The target is a stress-response A/B barrel domain-containing protein from Verrucomicrobiota.

Target sequence: MKKYLLLAFTALLSSCATIAPPAKSGTVDHVVMFWQKNPGNQEDRKKITDAMDRLRVIEGVQFLDYGTAVSSDRPVVDDSFDVALLVRFTDVAALHAYEADPRHVKEVKEVLLPLTKKIQVYDFTR

Starting nanobody, numbered sequentially along the chain: QVQLQESGGGLVQAGGSLRLSCAASAALSDIIVIGWYRQAPGKERAAAAAAVGEDDTLAADSVKGRFTISRDNAKNTVYLQMNSLKPEDTAVYYCAAFSRSDQDRKYWGQGTQVTVSS

Here is the predicted structure of the unmutated complex.
């Protein structure tokens, strides 16, 4: 039996193990639905999503994406929102730090609140 | 997958200037946000300056008026012009980006050392 083959295989597995994704326990997804004061207005939507892109710089943000409603005739599907936002954090503490961050407070005060008539938030963990 | 490579770090005296470069393996039009984070000794990594979308830029209060971020789309490169440098600007500077086309996750460069001596 050749020791060198086992060592090479072990080294490759060790390298793969160090790249493995981080543990998911306690990860928090912050989901926000936005209703625009001017529903469907593309210029206002762009200002809202530009603010979301600026929020990506906040250190605790691990993932951020946004999109628009998928139309549906099903009564259980609420397709009335203009923009949906998903942001992912390591834990609840990181979510709270993000919410309290002056950069987040500024975007809410200066862009999001003036352009939206309703916001609905759903936070969930794994 | 986006690869980022920083360059332009070094040793400079207080009051001096440096220009950092971040070369991206993807077109800048495919990058939603690209910017600079820094980690001083014993500190957590913190945002310094970022380019967002086509025209928007952000800077931390501690560097406003001294640091300017710019783009060269032909070279897929973002620059950080650092003026009026202070010893507290001493850090490892990392380039980071969110890609439009790849899972909206954050990609990091390897870092470049900036040392500002008094």
């Amino acid at each position: 039996m050749k020791k060198y083959l086992l060592l090479a295989f072990t080294a490759l597995l060790s390298s793969c193990a160090t790249i493995a994704p981080p543990a998911k326990s306690g990860t928090v997804d912050h989901v926000v639905m936005f209703w625009q004061k001017n529903p469907g207005n593309q210029e206002d939507r762009k200002k809202i999503t530009d603010a979301m892109d600026r929020l990506r710089v906040i250190e605790g943000v691990q993932f951020l994406d946004y999109g628009t409603a998928v139309s549906s005739d099903r009564p259980v599907v609420d397709d009335s929102f203009d923009v949906a936002l998903l942001v992912r954090f390591t834990d609840v503490a990181a979510l709270h730090a993000y919410e309290a961050d002056p950069r987040h407070v500024k975007e809410v005060k200066e862009v999001l609140l003036p352009l939206t008539k309703k916001i609905q938030v759903y936070d969930f963990t794994r | 997958q986006v690869q980022l490579q920083e360059s332009g770090g070094g040793l400079v005296q207080a009051g001096g200037s440096l220009r950092l470069s971040c070369a991206a393996s993807a077109a800048l039009s495919d990058i939603i946000v690209i910017g600079w984070y820094r980690q001083a000794p014993g500190k957590e990594r913190a945002a310094a300056a970022a380019a967002v979308g086509e025209d928007d830029t952000l800077a931390a209060d501690s560097v406003k008026g001294r640091f300017t971020i710019s783009r060269d789309n032909a070279k897929n490169t973002v620059y950080l012009q650092m003026n009026s440098l202070k010893p507290e600007d001493t850090a490892v500077y990392y380039c980071a980006a969110f890609s439009r086309s790849d899972q909206d996750r954050k990609y990091w460069g390897q870092g470049t050392q900036v040392t500002v001596s008094s």

All structures and binding effects here come from computation, not experiment.

## Candidate 1: Val33Asn

Val33, in the binder's CDR1 loop, rests against target Arg56. Does binding survive Val33Asn intact?

Prediction: No, it weakens sharply, and no reliable bound structure emerges. A polar amide probably cannot replace valine's nonpolar contact with the arginine. The starting design remains the reference, the best so far.

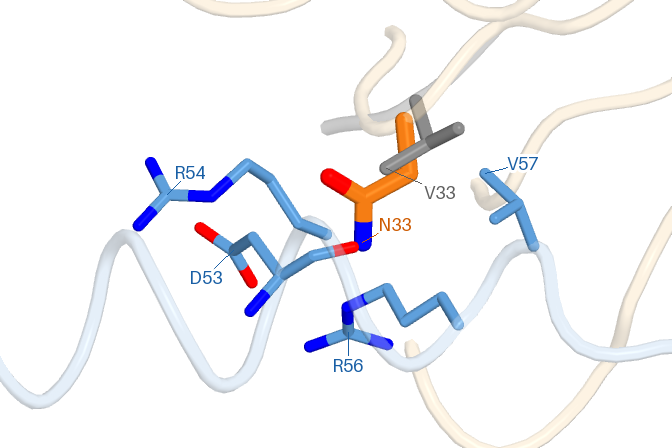
Val33Asn overlaid on the reference pose near target Arg56, with the old side chain gray, the new one orange and target residues blue. Here and below, any dashes link polar atoms that lie close in one sampled model; the discussion ignores those that don't recur across predictions.

## Candidate 2: Phe98Val

Phe98 in CDR3 also lies against target Arg56. Could Phe98Val weaken the interaction?

Prediction: Unlikely; it should strengthen it. Valine only grazes Arg56, and the binder shifts: its Gln103 gains a hydrogen bond to that arginine, while its Lys106 loses one to the backbone of target Val61. Removing the ring may let the binder settle more comfortably. This variant becomes the reference.

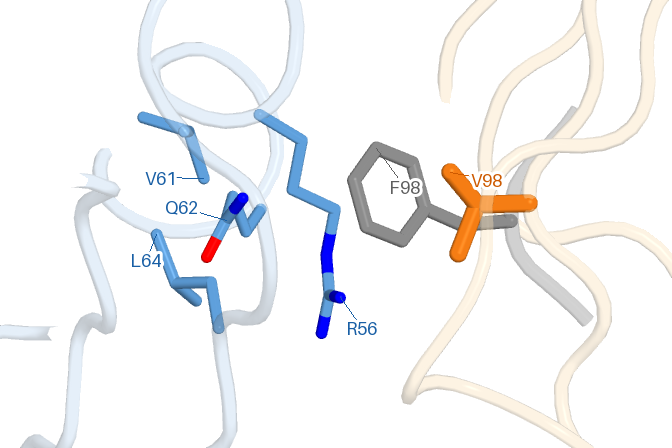
Phe98Val with target Arg56, Val61, Gln62 and Leu64.

## Candidate 3: Gln103Pro

Gln103 in CDR3 now hydrogen-bonds to target Arg56. How does Gln103Pro affect the thermodynamic favourability of binding?

Prediction: It is essentially unaffected. Proline gives up the hydrogen bond and sits against target Asp65, perhaps an even trade. The reference keeps glutamine.

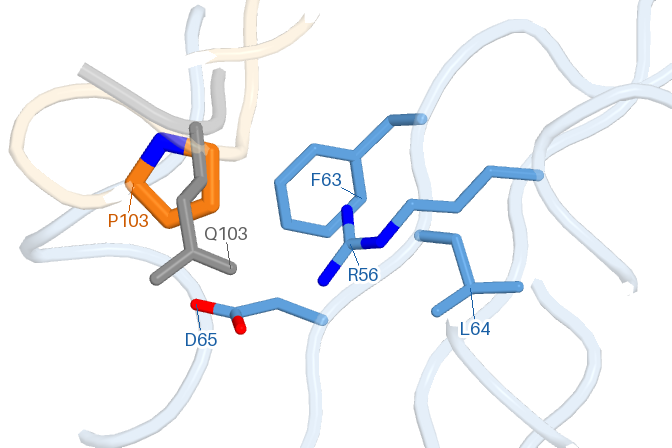
Gln103Pro with target Arg56 and Asp65.

## Candidate 4: Ile32Arg

Ile32 in CDR1 contacts Asp53 and Arg56 on a target helix. How would you characterise the binding outcome of Ile32Arg?

Prediction: Severely impaired binding, with no dependable placement of the binder. Although arginine could pair with target Asp53, lost nonpolar packing and repulsion from target Arg56 may matter more.

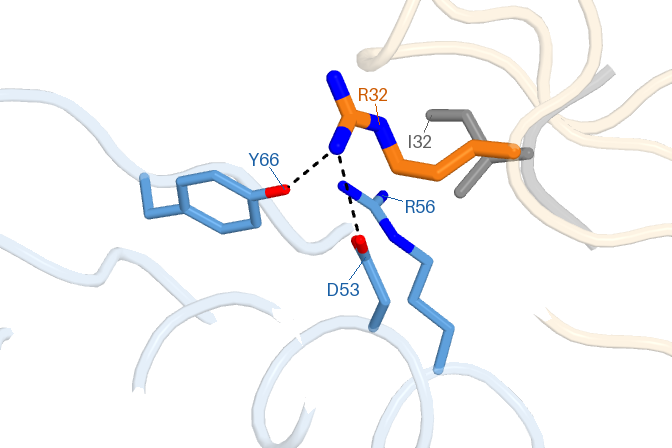
Ile32Arg with target Asp53, Arg56 and Tyr66.

## Candidate 5: Val52Gly

Val52 in CDR2 nestles against target Asp53 and Arg54. True or false: the Val52Gly variant binds less tightly than the reference?

Prediction: True, far less tightly, and its position on the target is uncertain. With no side chain, glycine presumably leaves a gap against the helix.

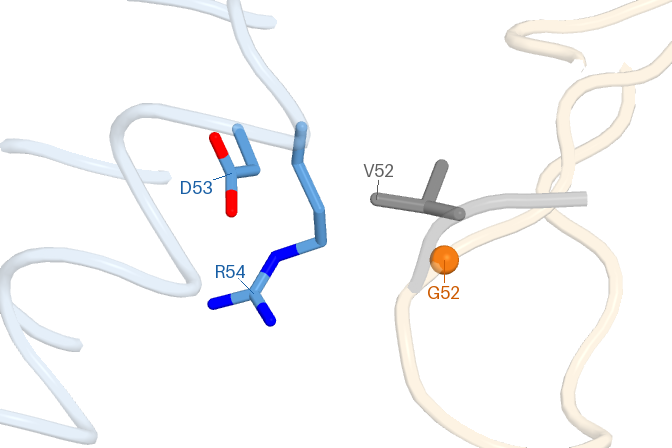
Val52Gly overlaid on the reference pose, with target Asp53 and Arg54.

## Candidate 6: Val52Ser

Serine puts a small hydroxyl-bearing side chain where binder Val52 meets target Asp53 and Arg54. Does binding survive Val52Ser intact?

Prediction: No, it weakens greatly, leaving no convincing complex. Even charged target residues have nonpolar carbons in their side chains, and valine probably covers these better than serine.

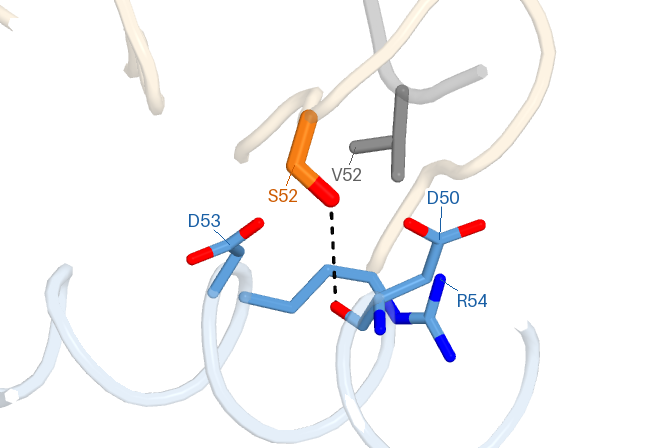
Val52Ser with target Asp50, Asp53 and Arg54.

## Candidate 7: Lys106His

Lys106 in CDR3 only brushes target Arg56 and Val61. Could Lys106His weaken the interaction?

Prediction: Yes, it likely does. Histidine makes similarly faint contact, with target Val61 and Gln62, so the contacts do not explain the loss. Lysine stays.

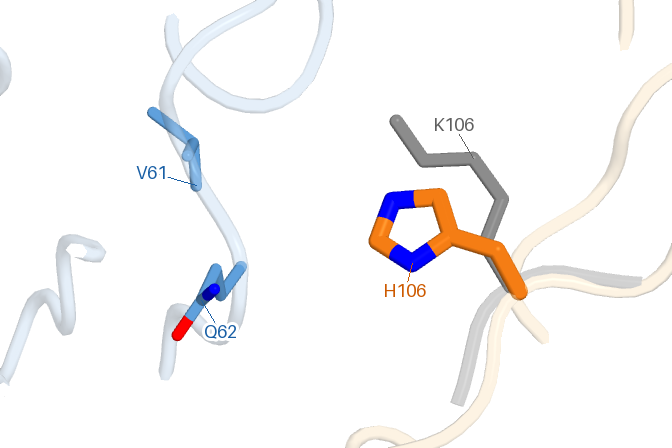
Lys106His with target Val61 and Gln62.

## Candidate 8: Ala50Tyr

Ala50 in CDR2 just reaches target Val57. How does Ala50Tyr affect the thermodynamic favourability of binding?

Prediction: It goes down, even though tyrosine makes fuller contact with Val57. The large ring may crowd its surroundings at a cost that outweighs the added packing.

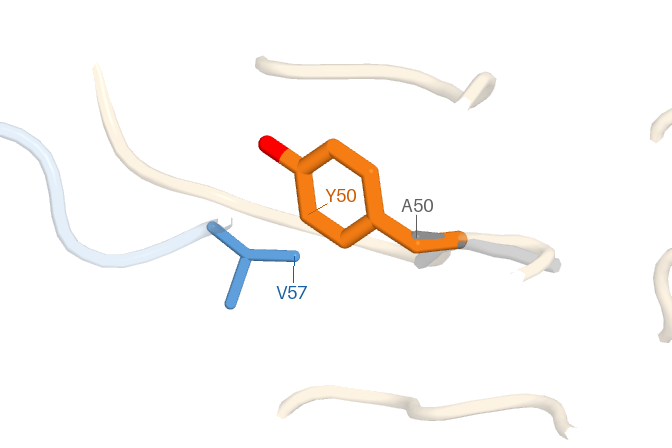
Ala50Tyr with target Val57.

## Candidate 9: Leu58Ala

Leu58 in CDR2 lies across target Arg54 and Val57. What is the binding outcome of Leu58Ala?

Prediction: Greatly impaired binding, without a well-defined complex. Alanine is probably too short to span these two residues, which sit about one helical turn apart.

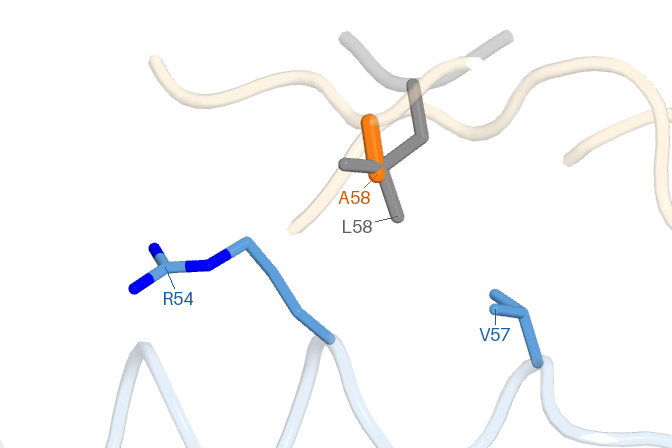
Leu58Ala with target Arg54 and Val57.

## Candidate 10: Ile32Thr

Binder Ile32 leans on target Asp53 and Arg56. True or false: the Ile32Thr variant binds less tightly than the reference?

Prediction: True, by a wide margin, and the binder cannot be placed reliably. Threonine keeps isoleucine's branching but is shorter and polar. Together with the arginine result, this suggests that the position needs hydrophobic bulk.

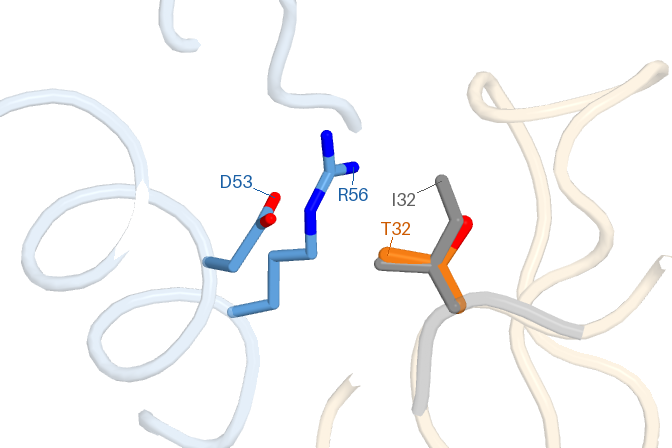
Ile32Thr overlaid on the reference pose, with target Asp53 and Arg56.

## Candidate 11: Ala50Val

Binder Ala50 has only glancing contact with target Val57. Does binding survive Ala50Val intact?

Prediction: Yes, it stays about the same. Valine fits against Val57 without tyrosine's penalty, suggesting room for modest growth but little reward for it. The reference keeps alanine.

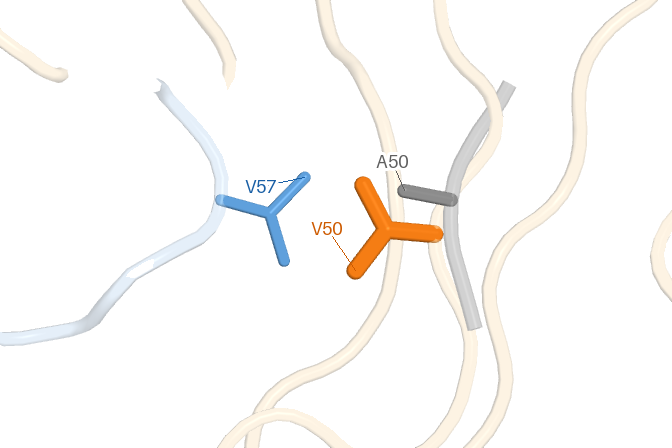
Ala50Val with target Val57.

## Candidate 12: Val52Gln

Glutamine is longer and more polar than binder Val52, which contacts target Asp53 and Arg54. Could Val52Gln weaken the interaction?

Prediction: Yes, it likely weakens it drastically, and no trustworthy bound arrangement appears. With glycine and serine also faring badly, the site seems to need a compact nonpolar group.

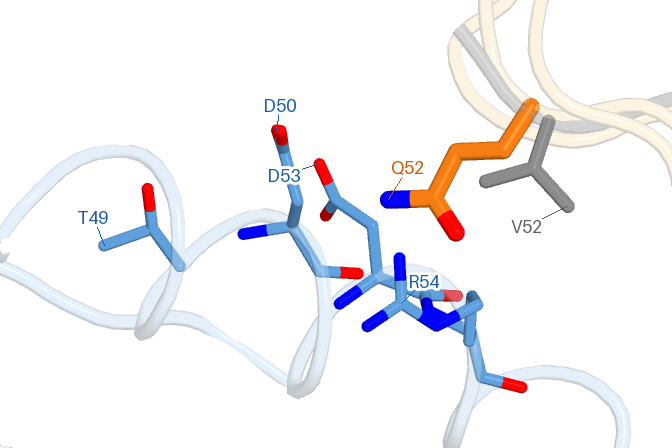
Val52Gln overlaid on the reference pose, with target Asp50, Asp53 and Arg54.

## Candidate 13: Asp56Asn

The binder's Asp56, in CDR2, forms a salt bridge with target Arg54. How does Asp56Asn affect the thermodynamic favourability of binding?

Prediction: It goes down. Asparagine has a similar shape and still hydrogen-bonds to Arg54, which points to the missing negative charge as the cause.

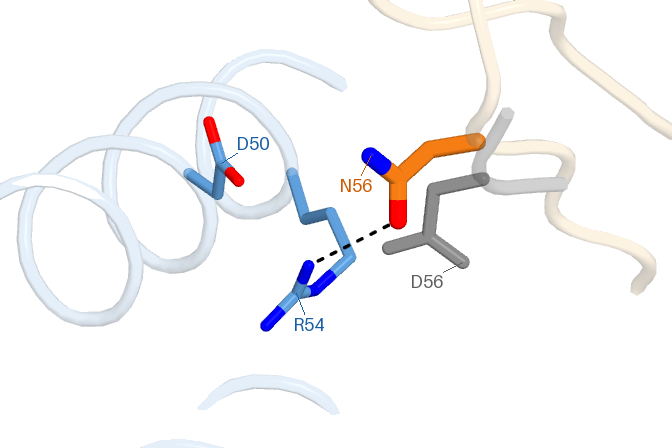
Asp56Asn with target Asp50 and Arg54.

## Candidate 14: Asp56Ser

Serine is neutral and shorter than binder Asp56, the salt-bridge partner of target Arg54. How would you characterise binding after Asp56Ser?

Prediction: Impaired binding. Serine scarcely reaches Arg54. Both neutral replacements lose ground, so the charge pairing probably matters, and aspartate stays.

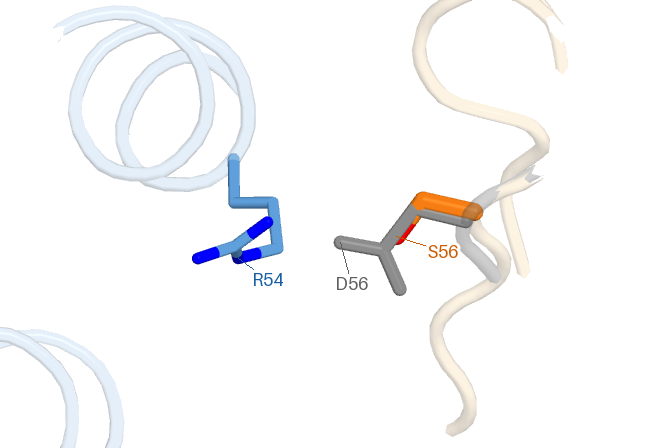
Asp56Ser with target Arg54.

## Candidate 15: Asp104Gly

Asp104 in CDR3 rests on Phe63, in a target strand. True or false: the Asp104Gly variant binds less tightly than the reference?

Prediction: False; it binds more tightly. Glycine forms a backbone-to-backbone hydrogen bond with target Leu64. Binder Arg105 now contacts target Pro21 and hydrogen-bonds to the backbone of target Ile19. Target Arg56 gains packing from binder Val98 but loses its bond to binder Gln103. Glycine's small size and flexibility probably let the loop approach the strand. Asp104Gly joins Phe98Val in the reference.

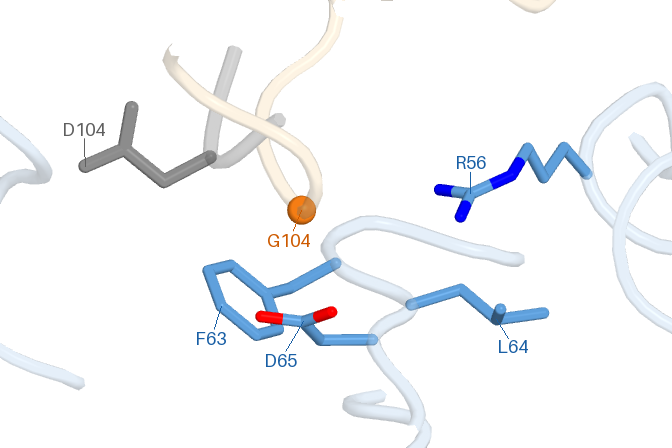
Asp104Gly with target Arg56, Phe63, Leu64 and Asp65.

## Candidate 16: Arg105Tyr

Arg105 in CDR3 touches target Pro21 and bonds to the backbone of target Ile19. Does binding survive Arg105Tyr intact?

Prediction: Yes, and it improves. Tyrosine instead lies against target Phe63 and hydrogen-bonds to target Arg88. Binder Lys106 gains hydrogen bonds to the target backbone at Ile58 and Gln62, the latter through its own backbone, and binder Ala50 closes against target Val57. A ring tipped with a hydroxyl seems well matched to neighbouring aromatic and polar groups. The reference takes on Arg105Tyr.

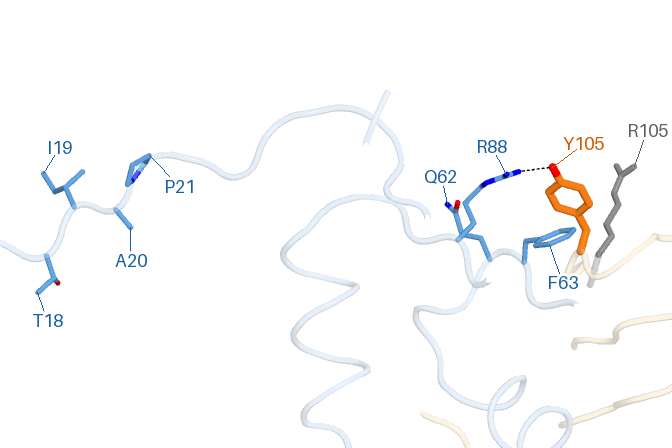
Arg105Tyr with target Ile19, Pro21, Phe63 and Arg88.

## Candidate 17: Gly104Arg

Binder Gly104 shares a backbone hydrogen bond with target Leu64. How does Gly104Arg affect the thermodynamic favourability of binding?

Prediction: It drops steeply. Arginine loses that bond and leans on target Phe63, while binder Tyr105 loses its contacts with both Phe63 and target Arg88. Binder Ala50 loses its packing on target Val57, though binder Gln103 regains its bond to target Arg56. The added side chain probably displaces the loop from the strand.

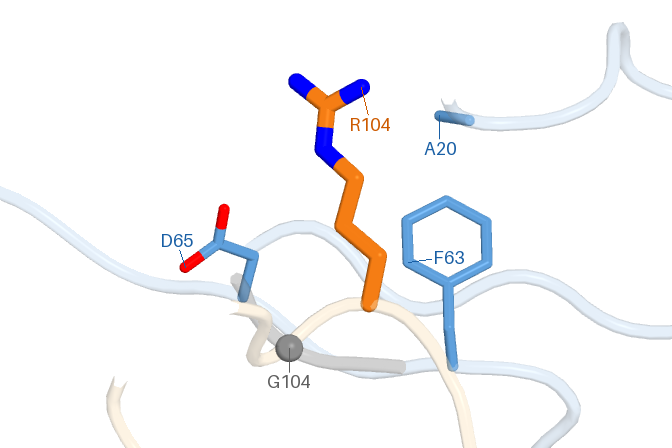
Gly104Arg with target Ala20, Phe63 and Asp65.

## Candidate 18: Gly104Asp

Gly104Asp restores the starting residue where the binder's backbone bonds to target Leu64, this time beside binder Tyr105. What is the binding outcome?

Prediction: Heavily impaired binding. Aspartate finds no lasting target contact. The binder also loses the bond from Tyr105 to target Arg88, the backbone pairing of Lys106 with target Gln62, and the packing of Ala50 on target Val57. Since either charge is costly at position 104, the likely problem is side-chain bulk or reduced backbone freedom. Glycine stays.

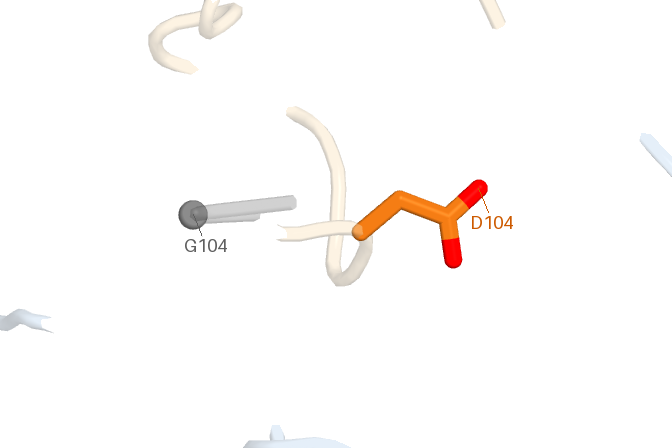
Gly104Asp, with the reference binder overlaid on the variant's pose.

## What this target wants

The best design carries Phe98Val + Asp104Gly + Arg105Tyr. It is predicted to bind far better than the start, with a confidently modelled interface.

Final sequence: QVQLQESGGGLVQAGGSLRLSCAASAALSDIIVIGWYRQAPGKERAAAAAAVGEDDTLAADSVKGRFTISRDNAKNTVYLQMNSLKPEDTAVYYCAAVSRSDQGYKYWGQGTQVTVSS

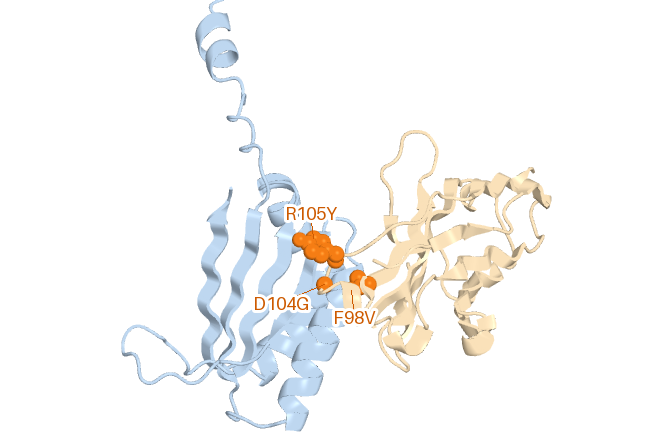
The final complex, with the target pale blue, the binder pale orange and the changed side chains as orange spheres.

Against the target helix bearing Asp53, Arg54, Arg56 and Val57, the predictions favour aliphatic side chains despite the surface's charge: binder Ile32, Val33, Val52 and Leu58. Every polar or smaller replacement tried at these positions is very costly. Charge does appear useful at binder Asp56, opposite target Arg54. The binder's framework residues Tyr37 and Ala47 add contacts around target Val57 and Glu59, but their importance is untested.

Along the target strand from Gln62 to Leu64, the predictions favour close backbone pairing with CDR3, with glycine at 104, lysine at 106, and tyrosine at 105 to reach target Phe63 and Arg88. They argue against arginine or aspartate at binder position 104, and against large rings at 50 and 98, where small aliphatic residues fare better.